# Substitutions in a minibinder against peptide deformylase

The target is bacterial peptide deformylase, which removes the formyl group from newly made proteins. The site combines acidic loops with a pocket lined by aromatic, aliphatic and polar residues.

Target sequence: MKIILFGDPALRQTAKPVTVFHKKLGTLIDSMVDTLYSRDDGAALAANQVGILKRIVVIDYEDEYFELVNPEIVEASGEQTDNEGCLSYPGYFGQVKRYDFVKVKYQDRTGKINIIERSGNLARCLQHEIDHLDGILFIDRVVEDFLTHSESKNKIDLSSVISLSKDNN

Starting binder, 85 residues: DLNRVYARATVVVRGVTYAADVNADLTIIAMRRVDADEPNPMDVVRRAAARGERLSITVSGAEDRRDAHRVQRRVAEALGVQILF

Predicted complex (target, then binder):
Amino acid sequence: MKIILFGDPALRQTAKPVTVFHKKLGTLIDSMVDTLYSRDDGAALAANQVGILKRIVVIDYEDEYFELVNPEIVEASGEQTDNEGCLSYPGYFGQVKRYDFVKVKYQDRTGKINIIERSGNLARCLQHEIDHLDGILFIDRVVEDFLTHSESKNKIDLSSVISLSKDNN
Amino acid sequence: DLNRVYARATVVVRGVTYAADVNADLTIIAMRRVDADEPNPMDVVRRAAARGERLSITVSGAEDRRDAHRVQRRVAEALGVQILF
């Protein structure tokens, strides 16, 4: 599938819960994983990022693999601040404050309830992806007023990128 | 044995092909330019990544697709590629 970029309306929309757990859901999750694995630098993908407004996240990060359907943060504590980038706006990074710890309730592709607890980098990743399902982008949570380009180290105004992310393209 | 090759990665940057040997801990234990002798090939590729040049990483020898992705990601991180969410 094609990863959509900031400015696409789907990235600012709220995804709907999955209510039917049959073979087509599994096919969709597999296609999202194929899309994630087509990137050398990707850790996770939300369905909004491929233009699908369903509450589905796939993660392969820090040697852990998750397929999260209808994920919900049910507990959060602590704080951390670190760089984040997004597959939907490659090349730029910003400092983002997150909870250090999260407890996430979710369903697998069969509808079975699972609960995970993670801290640190995986907690950051989980919060980033779940935000996508609510149309929230990492730039909405950057603590500085700029993003930094990974190659040139040039800074760009955060407000300009937020405006772009809300424009109809 | 951490000196044994578990998997291999082919890394392409600006049309130049490098081969990386990866051990069971997913650590790069050797790297070479395929078509020529080149000193310090890992440093050459790391500097290219630091400049933001696109790396293409292909894995062989992994057990399945998920494991191949983990090898690819660990190689990318070792070469200084920043990971995106």
């Amino acid at each position: 599938m094609k990863i959509i970029l900031f400015g696409d309306p789907a990235l600012r929309q709220t995804a709907k819960p999955v209510t039917v757990f049959h073979k087509k859901l599994g096919t969709l999750i597999d296609s999202m994983v194929d899309t994630l694995y087509s990137r050398d630098d990707g850790a996770a993908l939300a369905a909004n990022q491929v233009g699908i407004l369903k509450r589905i996240v796939v993660i392969d990060y820090e040697d852990e693999y998750f397929e999260l359907v209808n994920p919900e943060i049910v507990e959060a504590s602590g704080e951390q601040t670190d760089n984040e980038g997004c597959l939907s706006y490659p090349g730029y990074f910003g400092q983002v404050k997150r909870y250090d710890f999260v407890k996430v309730k979710y369903q697998d592709r069969t509808g079975k309830i699972n609960i995970i607890e993670r801290s640190g980098n995986l907690a950051r990743c989980l919060q980033h992806e779940i935000d996508h399902l609510d149309g929230i982008l990492f730039i909405d949570r950057v603590v500085e007023d700029f993003l930094t380009h990974s190659e040139s180290k040039n800074k760009i105004d955060l407000s300009s990128v937020i405006s772009l992310s809300k424009d109809n393209n | 044995d951490l000196n044994r090759v578990y998997a291999r990665a082919t890394v392409v940057v600006r049309g130049v092909t490098y081969a990386a040997d990866v051990n069971a801990d997913l650590t790069i234990i050797a790297m070479r330019r395929v078509d020529a002798d080149e000193p310090n090939p890992m440093d050459v590729v790391r500097r290219a990544a630091a400049r933001g040049e696109r790396l293409s990483i292909t894995v062989s020898g992994a057990e399945d697709r998920r494991d191949a992705h983990r090898v690819q990601r660990r190689v990318a991180e070792a070469l200084g590629v920043q990971i995106l969410f």

All structures and binding effects here are computed rather than measured, and may be mistaken. Each variant is made from, and compared with, the working design, meaning the best so far.

## 1. H69W

Q: What happens when tryptophan replaces His69 in the binder's second helix?

A: H69W is predicted to improve binding and enters the working design. Like histidine, tryptophan lies against target Tyr37 and Asp60, but it also reaches Gly42 and hydrogen-bonds to the Arg39 backbone. The larger ring probably fills this patch better, although nearby contacts also shift and hydrogen bonds to target Asp40 are lost.

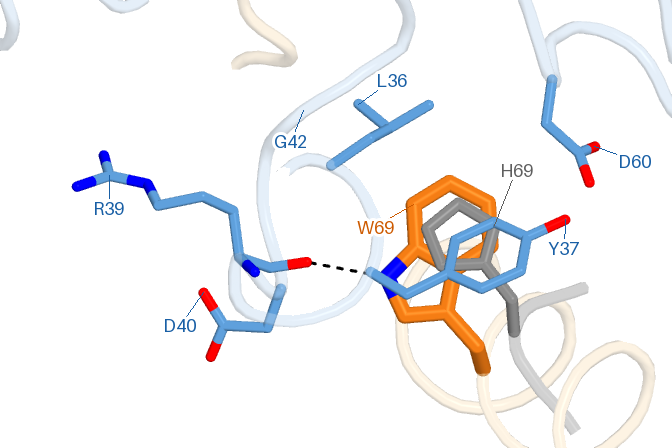
H69W, with the old side chain gray, the new one orange, and target residues including Tyr37, Arg39, Gly42 and Asp60 blue. The close-ups each come from a single predicted structure, whose polar contacts are dashed; the description keeps to bonds found in a majority of the models.

## 2. R73F

Q: How does phenylalanine compare with Arg73, one helical turn along?

A: It is predicted to impair binding, so arginine stays. The ring touches target Asp41, Ala43 and Tyr61, but gives up a salt bridge to Asp60 and hydrogen bonds to the Gly42 and Asp60 backbones. Nonpolar contact seems a poor exchange in this acidic region.

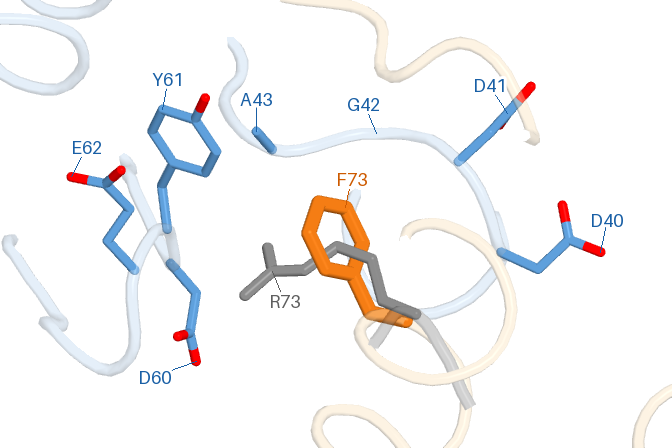
R73F with target Asp41, Gly42, Ala43, Asp60 and Tyr61.

## 3. V12T

Q: What does threonine do in place of Val12, in the binder's first strand?

A: The substitution is predicted to be neutral and is not kept. Neither of these similarly shaped residues makes lasting contact with the target.

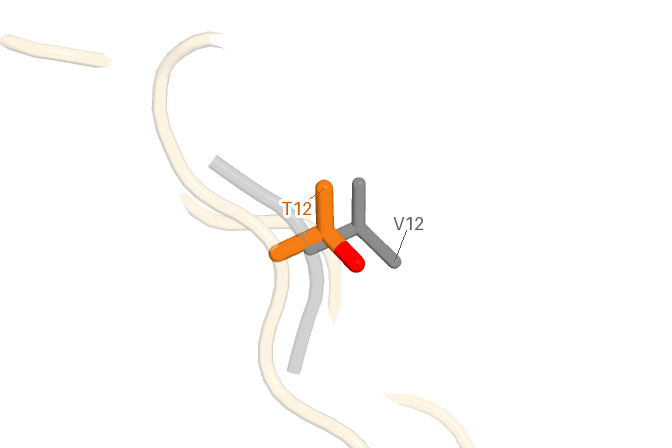
V12T, with no target residue near enough to draw.

## 4. F85Q

Q: What if the binder's terminal Phe85 becomes glutamine?

A: This is predicted to be strongly deleterious and is discarded. Phenylalanine sits among target Ala43, Tyr61, Glu84, Arg124, Cys125 and His128, while its backbone hydrogen-bonds to Gly85 and Leu87. With glutamine, the binder cannot be placed reliably. A flexible polar chain presumably cannot fill the pocket as the ring does.

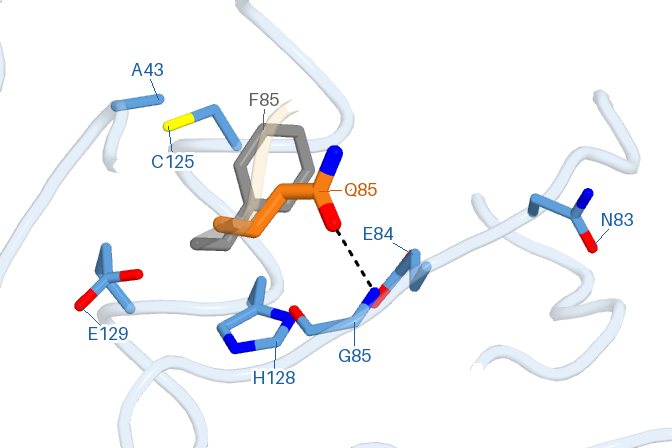
F85Q with target Ala43, Glu84, Cys125 and His128.

## 5. L26R

Q: How does arginine fare at the binder's loop residue Leu26?

A: Predicted binding is essentially unchanged, and leucine remains. Arginine turns a glancing contact with target Asp63 into a salt bridge, which may be too exposed to water to add much.

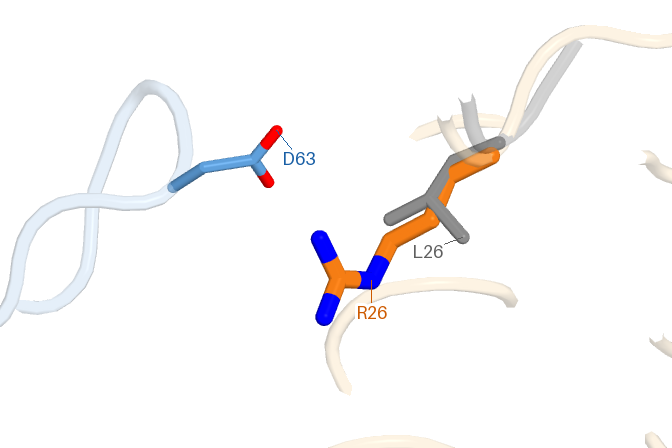
L26R beside target Asp63.

## 6. I83P

Q: What follows when proline replaces Ile83 in the binder's tail?

A: I83P is predicted to improve binding greatly and joins H69W in the working design. Isoleucine touches target Asp41 and Ala43, whereas proline touches Ala43 and Tyr61. Elsewhere, binder Ala50 and Gln72 gain hydrogen bonds to target Lys153 and Asp40, respectively, and binder Arg54 pairs with target Glu151. Binder Arg65 and Arg73 lose polar contacts. Proline's constrained backbone may hold the tail in a shape that seats the whole binder better.

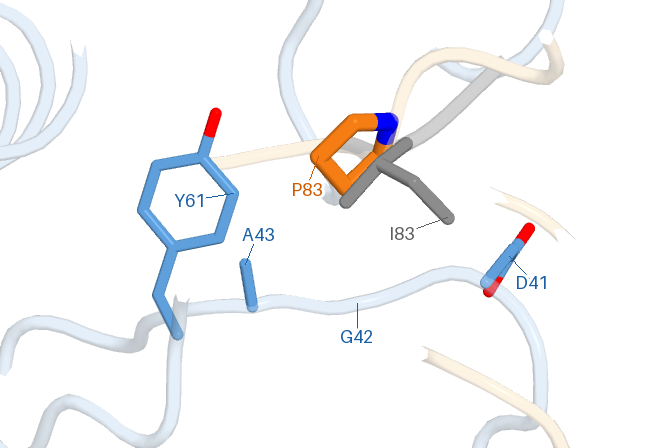
I83P with target Asp41, Gly42, Ala43 and Tyr61.

## 7. L84E

Q: What is the effect of glutamate at the neighbouring Leu84?

A: It is predicted to be deleterious and is dropped. Leucine contacts target Asp41, Gly85, Cys86, Leu87, Pro90 and Phe93. Glutamate preserves much of this and hydrogen-bonds to the target's Gly91 backbone, but brings negative charge close to Asp41. Repulsion, along with placing a charge in a largely nonpolar patch, probably outweighs the new bond.

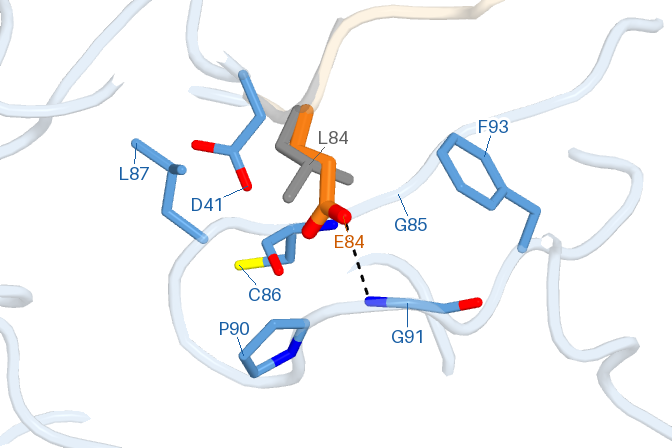
L84E with target Asp41, Leu87, Pro90, Gly91 and Phe93.

## 8. R73Y

Q: How does tyrosine fare at the binder's helical Arg73?

A: R73Y is predicted to impair binding severely, and arginine is retained. In the current working design, arginine rests against target Asp41 and hydrogen-bonds to the Asp40 backbone. Tyrosine yields no dependable bound model. Together with R73F, this suggests that the acidic loop prefers a flexible cation to an aromatic ring.

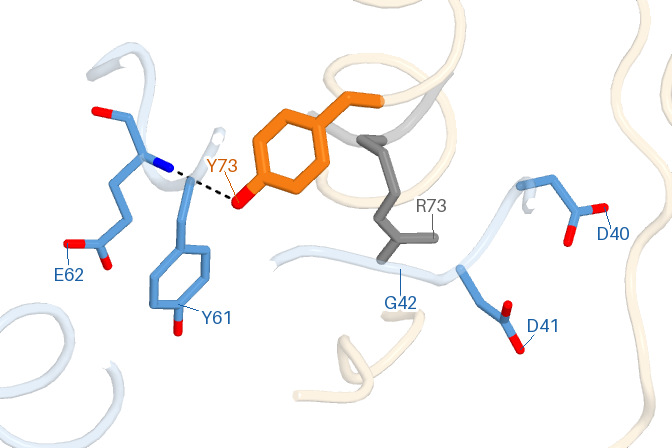
R73Y with target Asp40, Asp41 and Tyr61.

## 9. L84A

Q: What if Leu84 in the tail is shortened to alanine?

A: The change is predicted to be neutral, so leucine stays. Alanine loses contact with target Gly85, Pro90 and Phe93, yet still touches Cys86 and Leu87 and keeps the backbone hydrogen bonds to Asp41 and Ala43. Bulk appears dispensable here, which points to charge as glutamate's problem.

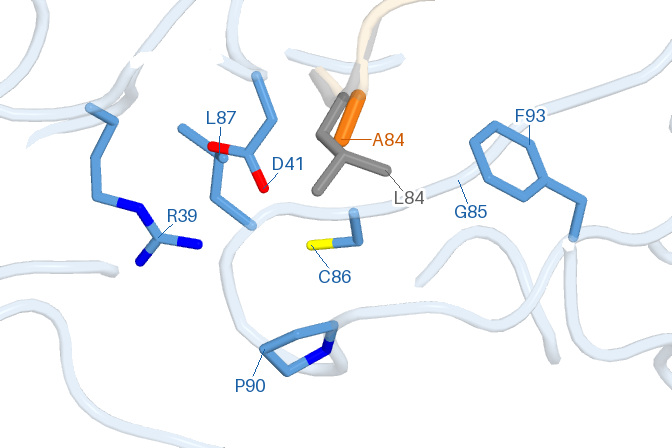
L84A with target Asp41, Cys86, Leu87, Pro90 and Phe93.

## 10. D25F

Q: What comes of exchanging the binder's loop residue Asp25 for phenylalanine?

A: No appreciable change in binding is predicted, and the variant is set aside. Aspartate only grazes target Asp63, and phenylalanine finds no stable partner, so little seems to be at stake.

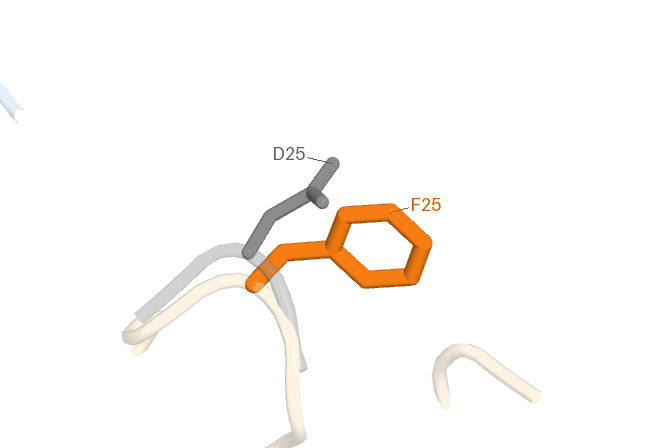
D25F, with no target residue within drawing range.

## 11. R74K

Q: How does lysine compare with Arg74 in the binder's second helix?

A: R74K is predicted to be neutral and is not adopted. Arginine scarcely reaches target Asp63, while lysine lies against it and forms a salt bridge. As with L26R, pairing with this aspartate brings no evident gain.

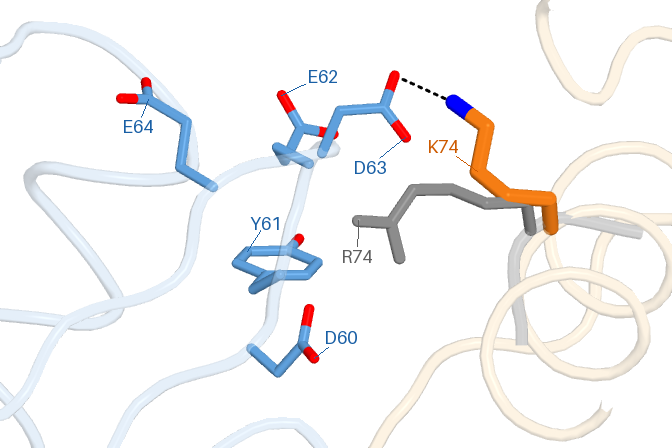
R74K with target Asp60, Glu62, Asp63 and Glu64.

## 12. F85A

Q: What happens when the binder ends in alanine instead of Phe85?

A: This is predicted to impair binding greatly, so phenylalanine remains. The backbone hydrogen bonds to target Gly85 and Leu87 survive, but of the ring's pocket partners only His128 is still touched. As glutamine also suggests, filling the pocket appears crucial.

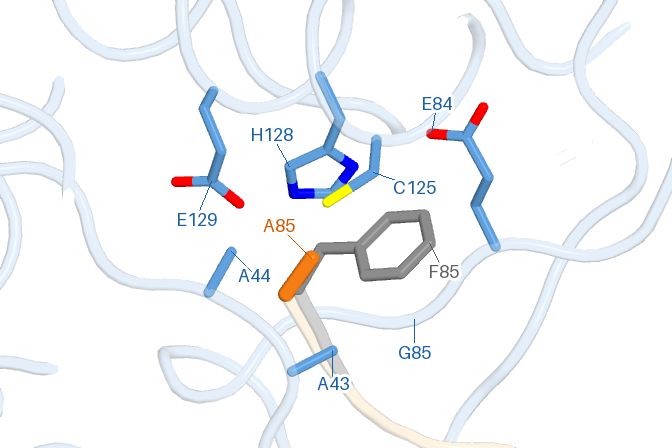
F85A with target Ala43, Gly85, Cys125 and His128.

## 13. R66T

Q: What does threonine do at Arg66, earlier in the binder's second helix?

A: It is predicted to be highly deleterious and is rejected. Arginine leans on target Tyr37, and with threonine no trustworthy bound arrangement emerges. That contact alone hardly explains so large an effect, although a short, beta-branched residue might also unsettle the helix.

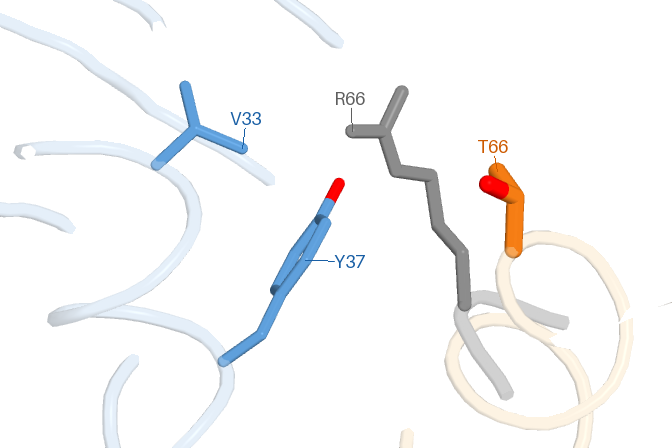
R66T with target Val33 and Tyr37.

## 14. W69R

Q: What if the binder's helical Trp69 becomes arginine?

A: W69R is predicted to impair binding sharply, and tryptophan is kept. Arginine hydrogen-bonds to the backbones of target Leu36, Arg39 and Gly42 and still touches Tyr37, but lacks the ring's packing against Leu36, Gly42 and Asp60. The binder's links to target Glu151 and Lys153 also disappear. Since tryptophan outperforms both histidine and arginine, broad aromatic surface probably matters more here than added hydrogen bonds.

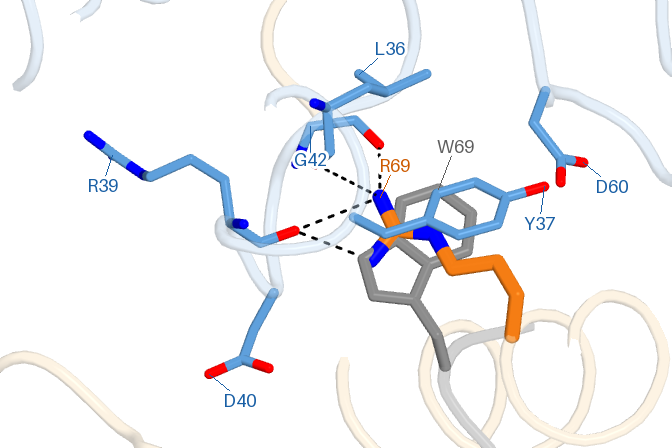
W69R with target Leu36, Tyr37, Arg39, Gly42 and Asp60.

## 15. Q82R

Q: How does arginine fare in place of Gln82 in the binder's tail?

A: Binding is predicted to stay about the same, leaving the working design unchanged. Both residues touch target Phe93. Arginine trades a hydrogen bond to target Asn83 for simple contact with it and a salt bridge to target Asp82, apparently an even exchange.

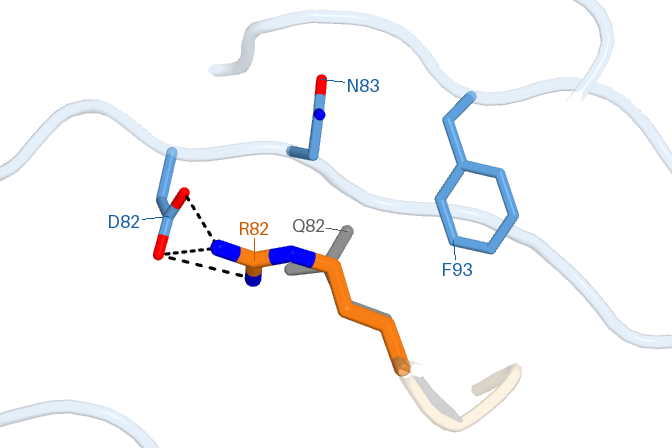
Q82R with target Asp82, Asn83 and Phe93.

## The resulting design

The best design overall is H69W+I83P, which is predicted to bind far better than the start.

Final sequence: DLNRVYARATVVVRGVTYAADVNADLTIIAMRRVDADEPNPMDVVRRAAARGERLSITVSGAEDRRDAWRVQRRVAEALGVQPLF

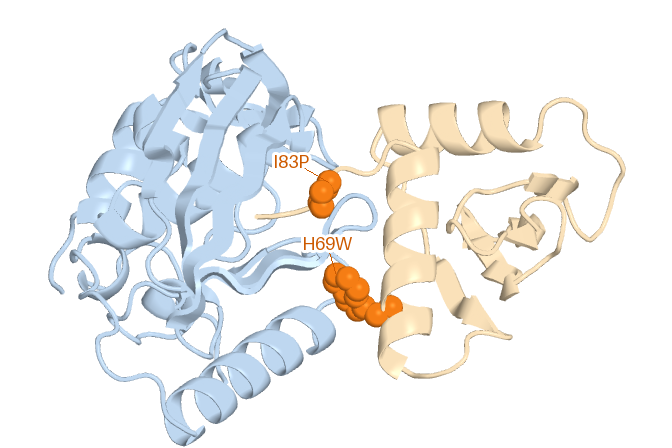
The final complex, with the target pale blue, the binder pale orange and the H69W+I83P side chains as orange spheres.

## What this target wants

The predictions favor an interface carried by the binder's tail and second helix. In the tail, they favor proline at 83, a backbone at 84 that pairs with target Asp41 and Ala43, and phenylalanine filling the pocket at 85. Either leucine or alanine serves at 84. In the helix, they favor tryptophan at 69, with arginine at 66 against target Tyr37 and at 73 beside target Asp40 and Asp41.

They disfavor negative charge at binder position 84, small or polar replacements at 85, aromatic rings at 73, threonine at 66 and arginine at 69. Added salt bridges to target Asp63 or Asp82 offer no predicted advantage.